# A minibinder against a bacterial GIY-YIG domain

The binder covers a surface of a bacterial GIY-YIG domain-containing protein formed by a short strand, neighboring helices and their loops. Lysines and arginines run across it, interspersed with tyrosine and leucine side chains.

Target sequence: MAMSSEGKTSYFYVLHCRDGTLYAGYTTNLERRLKEHNTGIGAKYTRLKKRRPLRMIYAEAHPSRSAATKAEAAFKKRTRSQKNTFLIEQGIKIPFEKQKTCIIREEPIKDDQHAEKL

Starting binder, 66 residues: QRLRLTAEEEEEIRRRVAYYREDFRDHFNNENASRGGVSDEAFERAWAEERAEYVPYMRELIRARR

A model of the two together, with the target as the first chain:
Amino acid sequence: MAMSSEGKTSYFYVLHCRDGTLYAGYTTNLERRLKEHNTGIGAKYTRLKKRRPLRMIYAEAHPSRSAATKAEAAFKKRTRSQKNTFLIEQGIKIPFEKQKTCIIREEPIKDDQHAEKL
Amino acid sequence: QRLRLTAEEEEEIRRRVAYYREDFRDHFNNENASRGGVSDEAFERAWAEERAEYVPYMRELIRARR
């Protein structure tokens, strides 16, 4: 199998929208993608003015696109309450409007408490 | 003063709106589900508001292509 790439890191990321909603996505370049969202050429959901400006508050670095999109899908399946809990565990401040920087992790902190309650 | 859209452009808007409605439903459900899901009535109200912004945005986008 021939695999050639520039070694770009794959990211799952989370944006906080101006209207208070969250948006999850995938990219190989966090700064470029955030700029795309804020200039109206991002996703359909983020293009409306009520969603902008957006802040990228969380990202996960992954070794492959498959790993990153799997993490993205897992995050999207959570309810908003579960998304909040996950993000707080990663160090995101509440309310999310106070999170001024993007927290980037290579190994997210796992929610072992939730699994034990089953 | 505004140029009228062609019938083909109006049909394109209808197609894009229909597609976006389902994408919006996913976002809405993810934002509003807490323990039993959300009602169809709540979704329809939210969609009406979203559509009211999305359609004019699409019209401007299509006009800008000319």

The binder's helix 1 lies against target T21–Y23, K44, Y45 and the region around R80, while helix 2 meets target R47–R51. All structures and mutation effects come from a computational model, and none is measured. Mutations are always in the binder, and each trial modifies the running best, initially the starting design.

## Contacts along the two helices

Trial 1 is E31I+Y57F. Binder E31 packs on target T21, hydrogen-bonds to the L22 backbone and forms a salt bridge with R80; binder Y57 rests on target R47 and L48. Per the model, binding moves downward, and the pair is dropped. The variant cannot be placed with confidence. Isoleucine lacks glutamate's polar chemistry, a plausible cause, although the loss of the tyrosine hydroxyl may also count.

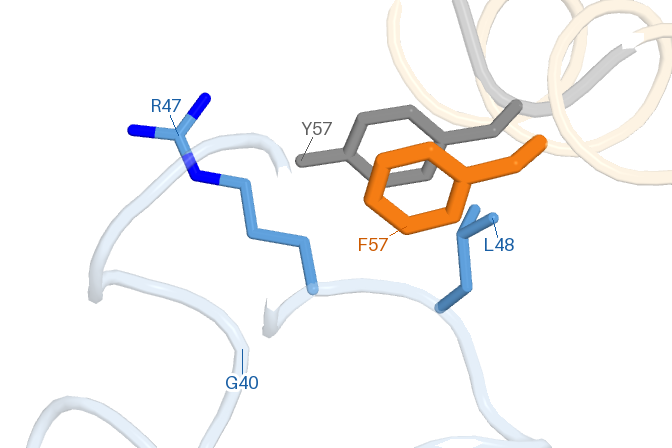
Y57F near target G40, R47 and L48, with the old side chain gray, the new one orange and target residues blue. Throughout, dashed lines are the polar contacts of just the one model drawn; the text goes by what most predictions agree on, which may be fewer bonds.

Trial 2, H27N+E31K, replaces the same glutamate and a histidine lying against target Y23 and Y45. This sequence is predicted to bind more loosely and is discarded. Its pose is uncertain. Lysine would put positive charge beside target R80, and asparagine offers the tyrosines no ring.

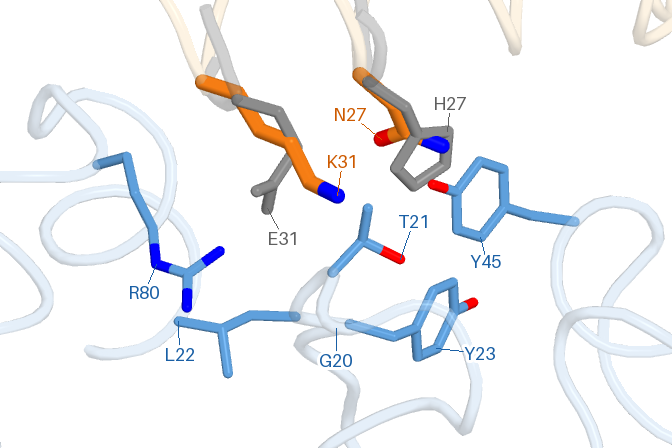
H27N+E31K laid onto the earlier pose, near target Y23, Y45 and R80.

Trial 3, E31L+E50N, again changes binder E31, along with E50, which packs on target L48 and forms salt bridges with K50 and R51. Predicted affinity is reduced, so neither mutation stays. No reliable complex emerges, perhaps because both helices lose an acid facing positive charge.

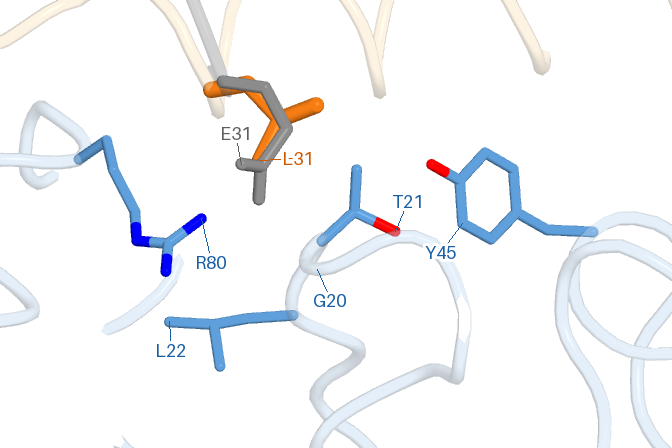
E31L laid onto the earlier pose, near target T21, L22 and R80.

Trial 4 combines H27F+N30K+E31D+E50D. Besides the histidine and glutamates already described, it replaces binder N30, which hydrogen-bonds to the backbones of target K76 and R80. The model calls binding weakened, and the set is rejected. Placement is again unresolved. The aspartates may be too short, or the lysine repelled by its basic surroundings, but these effects cannot be separated.

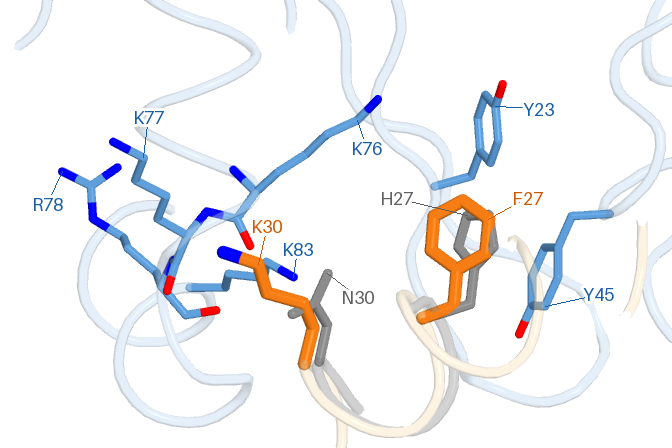
H27F and N30K laid onto the earlier pose, near target Y23, Y45, K76 and K83.

Trial 5, E50V+E53Q, alters the helix 2 glutamates that lie on target L48. In the prediction, the pair seems to disfavor complex formation, and the starting design stands. With no dependable pose to inspect, the loss of negative charge near target K50 and R51 is a likely explanation.

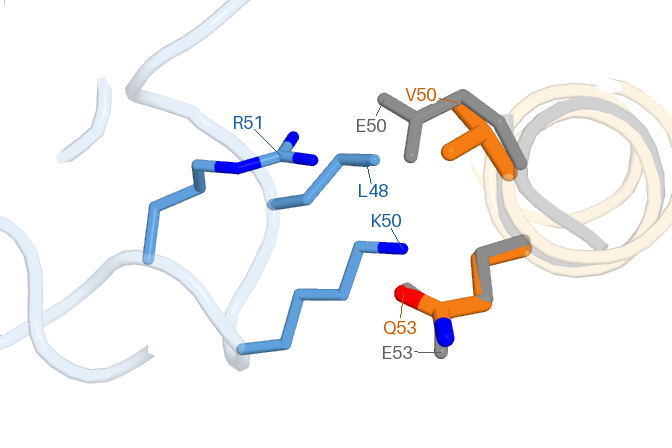
E50V+E53Q laid onto the earlier pose, near target L48, K50 and R51.

Trial 6 is Y20R+E53D. Binder Y20 packs against target K44 and Y45, and binder E53 against target L48. Computed binding is lower, and the mutations are set aside. The model finds no convincing arrangement. Arginine would replace a ring with a positive charge near target K44, while aspartate has less reach than glutamate.

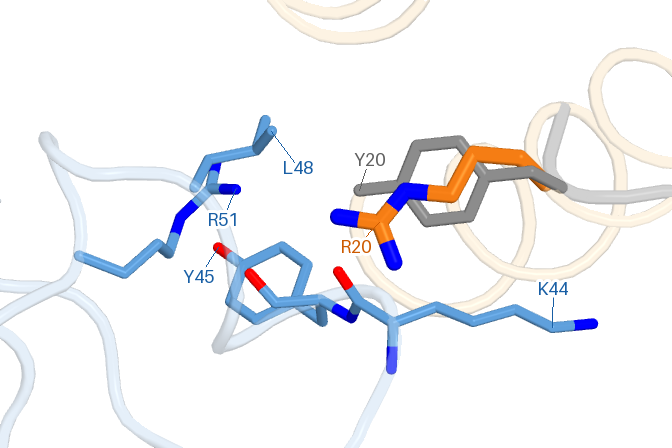
Y20R laid onto the earlier pose, near target K44 and Y45.

## The binder loop and helix 1

Trial 7 is S34D+Y54F. Binder S34, in the loop, has no persistent target contact, and Y54 only grazes target K44 and L48. Per the model, binding moves upward, making this the running best. D34 hydrogen-bonds to target T79 and the S81 backbone and packs on S81, while binder E31 gains packing on target R80. F54 remains a marginal contact. A carboxylate suits the hydroxyl and backbone amide donors here, so D34 is the likelier contributor, though it is not tested alone.

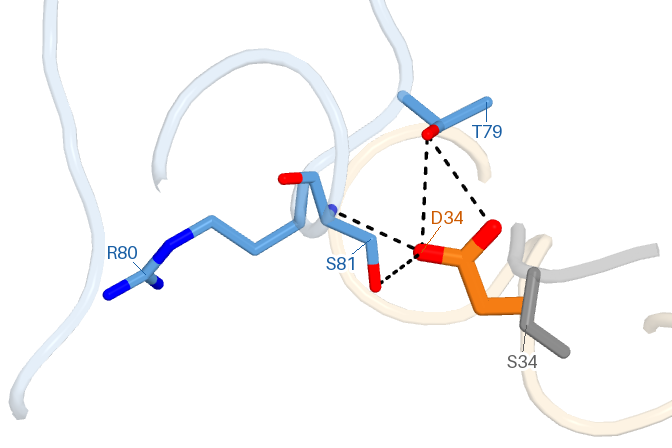
S34D beside target T79, R80 and S81.

Trial 8, Y20F, removes only the hydroxyl from the ring resting on target K44 and Y45. The sequence is predicted to bind far more loosely, so tyrosine stays. The complex no longer has a trustworthy pose. The hydroxyl appears important, although the packing contacts of Y20 do not explain why.

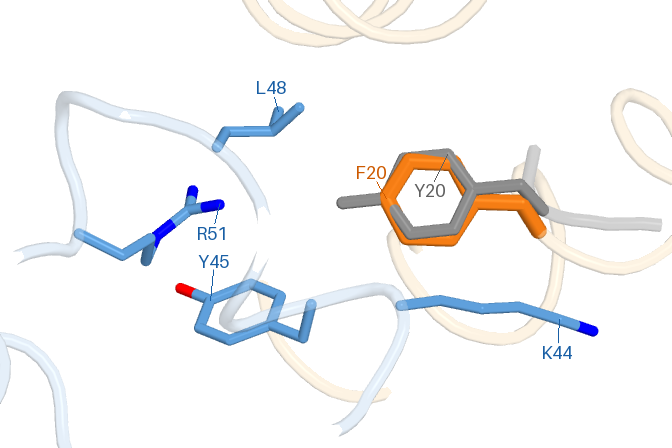
Y20F near target K44, Y45, L48 and R51.

Trial 9, H27Y+D34S, changes the histidine on target Y23 and Y45 and the aspartate bonded to target T79 and S81. Expected affinity is reduced, and both are left behind. The binder's position is uncertain. Serine probably forfeits the loop's hydrogen bonds, though the larger ring may contribute too.

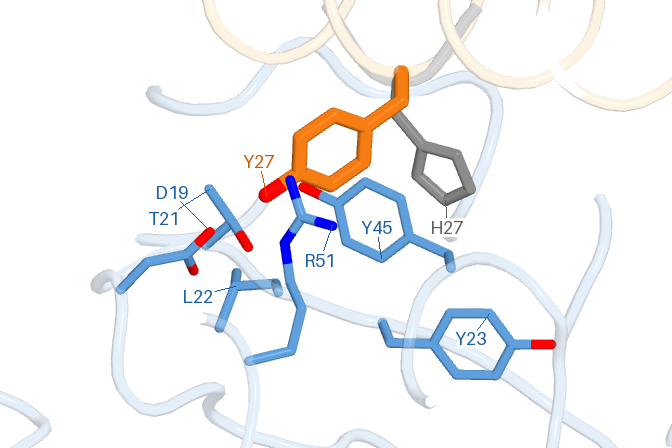
H27Y laid onto the earlier pose, near target Y23 and Y45.

Trial 10, E31D+D34N, shortens the acid paired with target R80 and neutralizes the one at target T79 and S81. The model calls binding greatly weakened, and the running best holds. No pose is well supported. Although chemically conservative, these mutations may remove the reach and charge this patch requires.

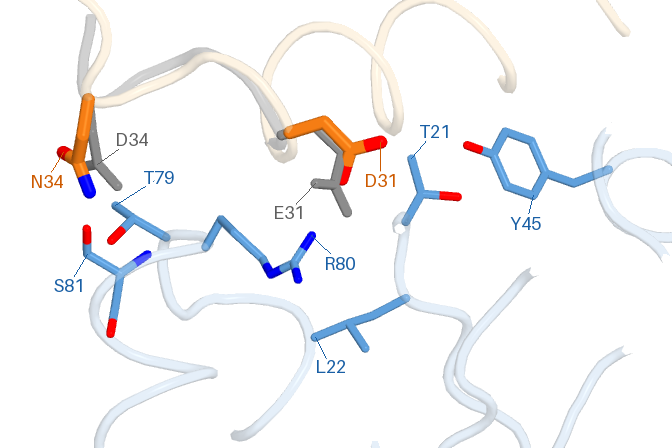
E31D+D34N laid onto the earlier pose, near target L22, T79, R80 and S81.

Trial 11 is R16E+Y19A. Neither helix 1 residue holds a lasting target contact in the running best, although Y19 touches target K44 in the starting design. The pair is predicted to favor complex formation and is carried forward. E16 forms a salt bridge with target K44, A19 makes no regular contact, and binder E31 loses its packing on target R80. Reversing the charge beside a lysine plausibly helps, but the alanine's share is unknown.

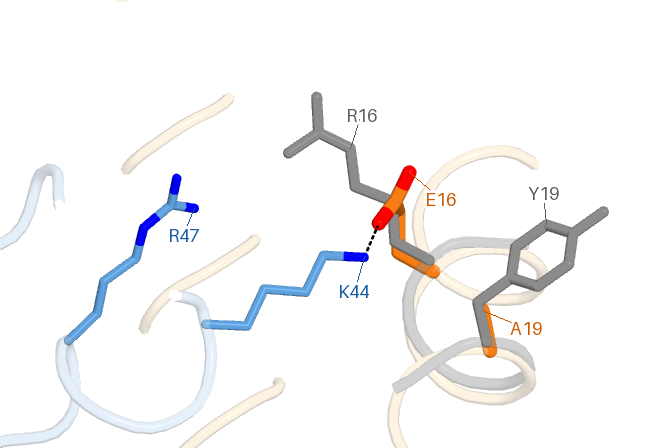
R16E+Y19A near target K44 and R47.

Trial 12 is N30S. Binder N30 now hydrogen-bonds to target K83 and the backbones of K76 and R78. Modelled binding is higher, and serine is adopted. S30 keeps the bonds to target R78 and K83, gives up K76, and makes a backbone-to-backbone bond with R80; binder Y57 loses its packing on target L48. A smaller polar side chain may let the two backbones meet more comfortably.

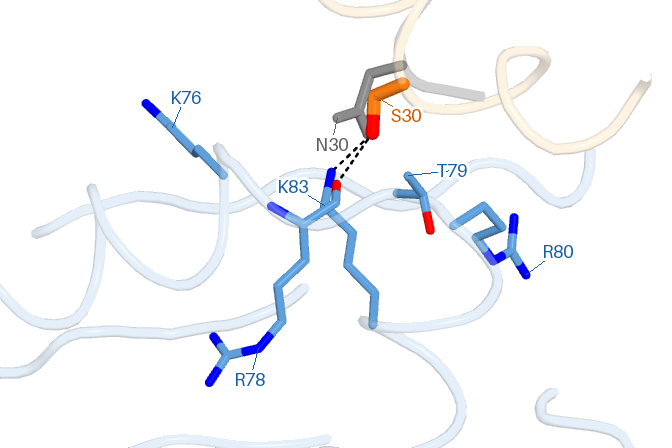
N30S among target K76, R78, R80 and K83.

Trial 13, S30Y, replaces that serine, bonded to target R78, R80 and K83, with a large ring. Per the model, binding moves downward, and serine remains. Y30 packs on target K77 without those hydrogen bonds. Binder E31 gains packing on target R80 and a salt bridge with K83 but leaves T21 and L22, and binder H27 leaves target Y23. The bulk apparently pushes helix 1 off the target strand.

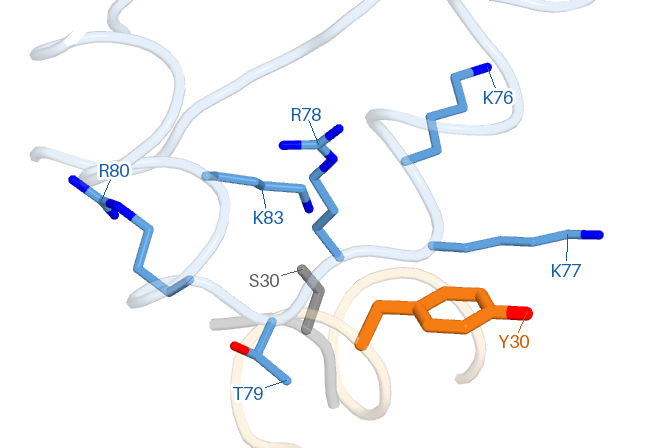
S30Y near target K77, R78, R80 and K83.

## Helix 2 and the surrounding positions

Trial 14 is F24L+E31D+D34T+E50M. Binder F24 packs on target Y45, while the acids E31, D34 and E50 engage target R80, T79/S81 and K50/R51, respectively. This sequence is expected to bind much more loosely and is not kept. It yields no credible pose. Aromatic packing and charge pairing are probably disturbed together, so no single mutation can be blamed.

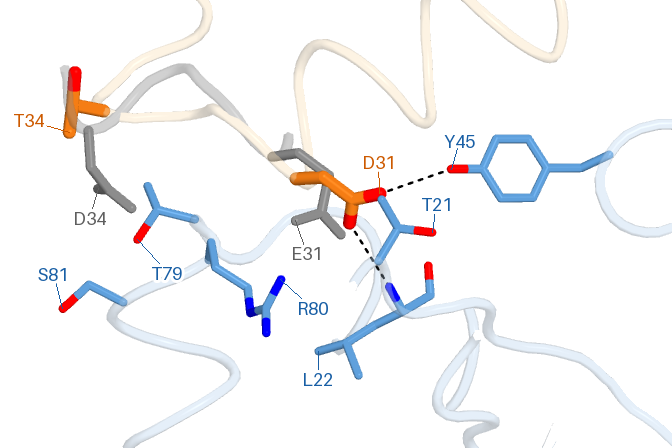
E31D and D34T near target L22, T79, R80 and S81.

Trial 15, E50W, changes only the glutamate that contacts target L48, K50 and R51. Predicted affinity is sharply reduced, and glutamate is retained. The binder adopts a different pose, with W50 packing on and hydrogen-bonding to target T69. A bulky neutral ring cannot replace the salt bridges, which suggests they help set the binder's orientation.

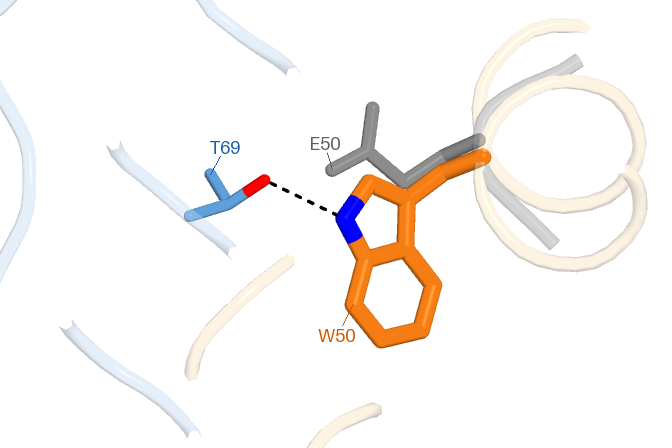
E50W near target T69, with the old binder laid onto the new pose.

Trial 16 is F24Y+F54H. Binder F24 lies on target Y45, and F54 now packs on target K44. The model calls binding essentially unchanged, so the running best stays. Y24 preserves its contact. H54 hydrogen-bonds to the target K44 backbone and packs on K44, R47 and L48, while binder E50 loses its packing on L48. Both positions seem to accept another ring, although opposing effects could be cancelling.

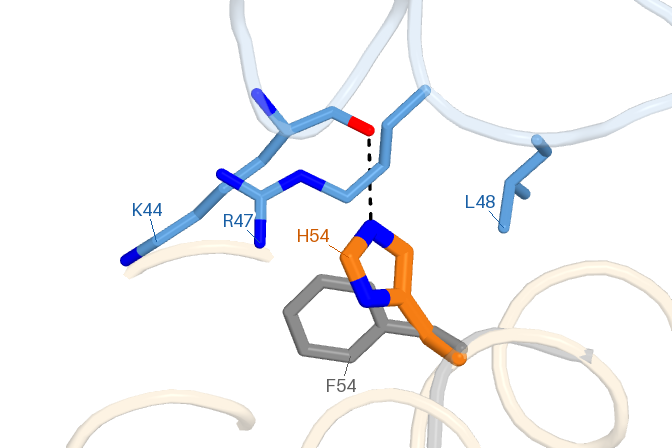
F54H beside target K44, R47 and L48.

Trial 17, P56E, replaces a helix 2 proline with no sustained target contact. The mutation is computed to favor complex formation and joins the running best. E56 also makes no such contact, but binder E53 gains a salt bridge with target K50. Removing proline may regularize the helix, and the added negative charge may suit the basic surface.

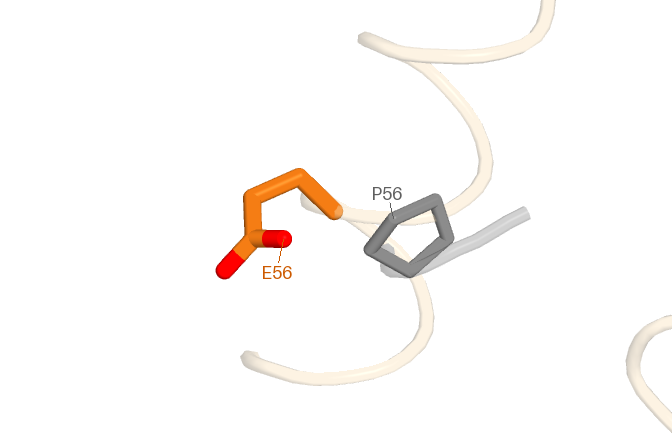
P56E, with no target residue close enough to draw.

Trial 18 is L3E+V17A+V38T+R63L, at loop and helix positions without regular target contacts. Predicted binding is higher, and all four are kept. The new residues likewise stay clear of the target, so contacts do not explain the gain. A more negative net charge or a better-supported fold is possible.

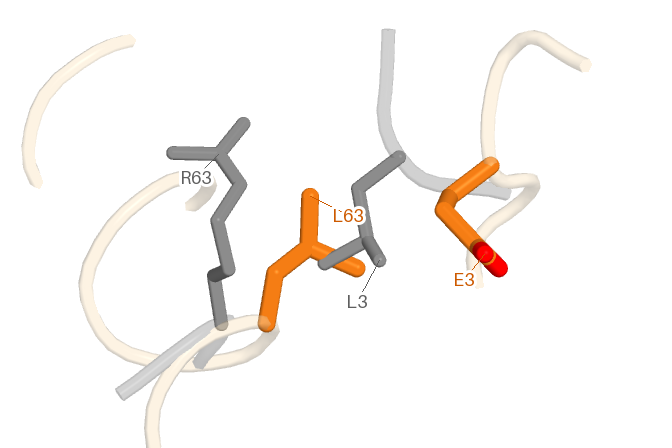
L3E and R63L, with no target residue close enough to draw.

Trial 19 is E16Y+A19Y+H27Y+V55I. Binder E16 pairs with target K44, A19 brushes that lysine, H27 packs on target Y23 and Y45, and V55 has no lasting contact. Per the model, binding moves downward, and the set is dropped. Y27 preserves the histidine's packing, while Y16, Y19 and I55 do not engage the target. The lost salt bridge is the most visible candidate cause.

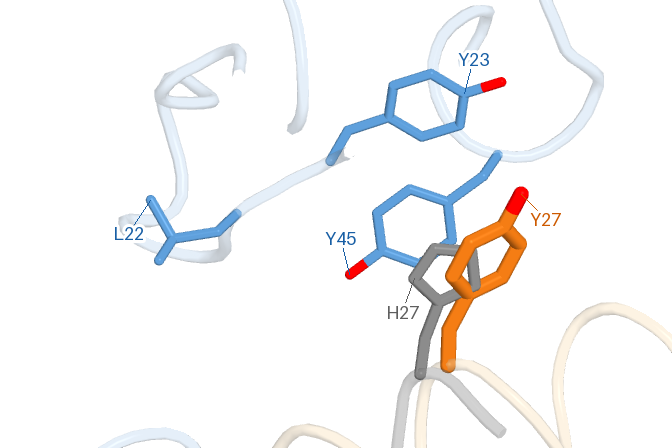
H27Y beside target L22, Y23 and Y45.

## The resulting interface

The overall best is the design from trial 18, carrying L3E+R16E+V17A+Y19A+N30S+S34D+V38T+Y54F+P56E+R63L. It has a confidently modelled interface and is predicted to bind far better than the starting design.

Final binder: QRERLTAEEEEEIRREAAAYREDFRDHFNSENADRGGTSDEAFERAWAEERAEFVEYMRELILARR

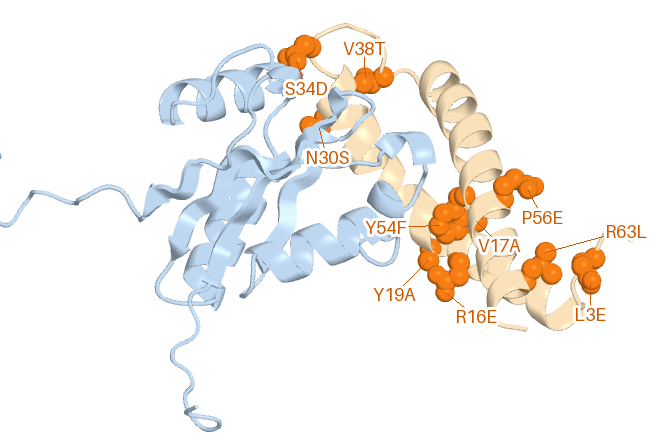
The final complex, with the target pale blue, the binder pale orange and side chains that differ from the start as orange spheres.

The predictions favor a binder that surrounds a ring-rich center with acids. Binder E16 meets target K44, E31 meets R80 and the L22 backbone, E50 meets K50 and R51, and E53 meets K50. In the binder loop, D34 supplies hydrogen bonds to target T79 and S81. Every variant that replaces one of these acids fares worse, though only position 50 is tested alone.

At the center, binder Y20, F24 and H27 cover target Y45 and its neighbors, while F54 and Y57 lie along target K44, R47 and L48. Position 20 favors tyrosine, hydroxyl included, whereas 24 and 54 appear more tolerant of other rings. Position 30 favors a small polar residue that can approach the target backbone, and position 56 favors glutamate over proline. The predictions argue against bulky rings at 30 or 50 and, less directly, against shortening or neutralizing the interface acids or adding positive charge opposite this basic surface.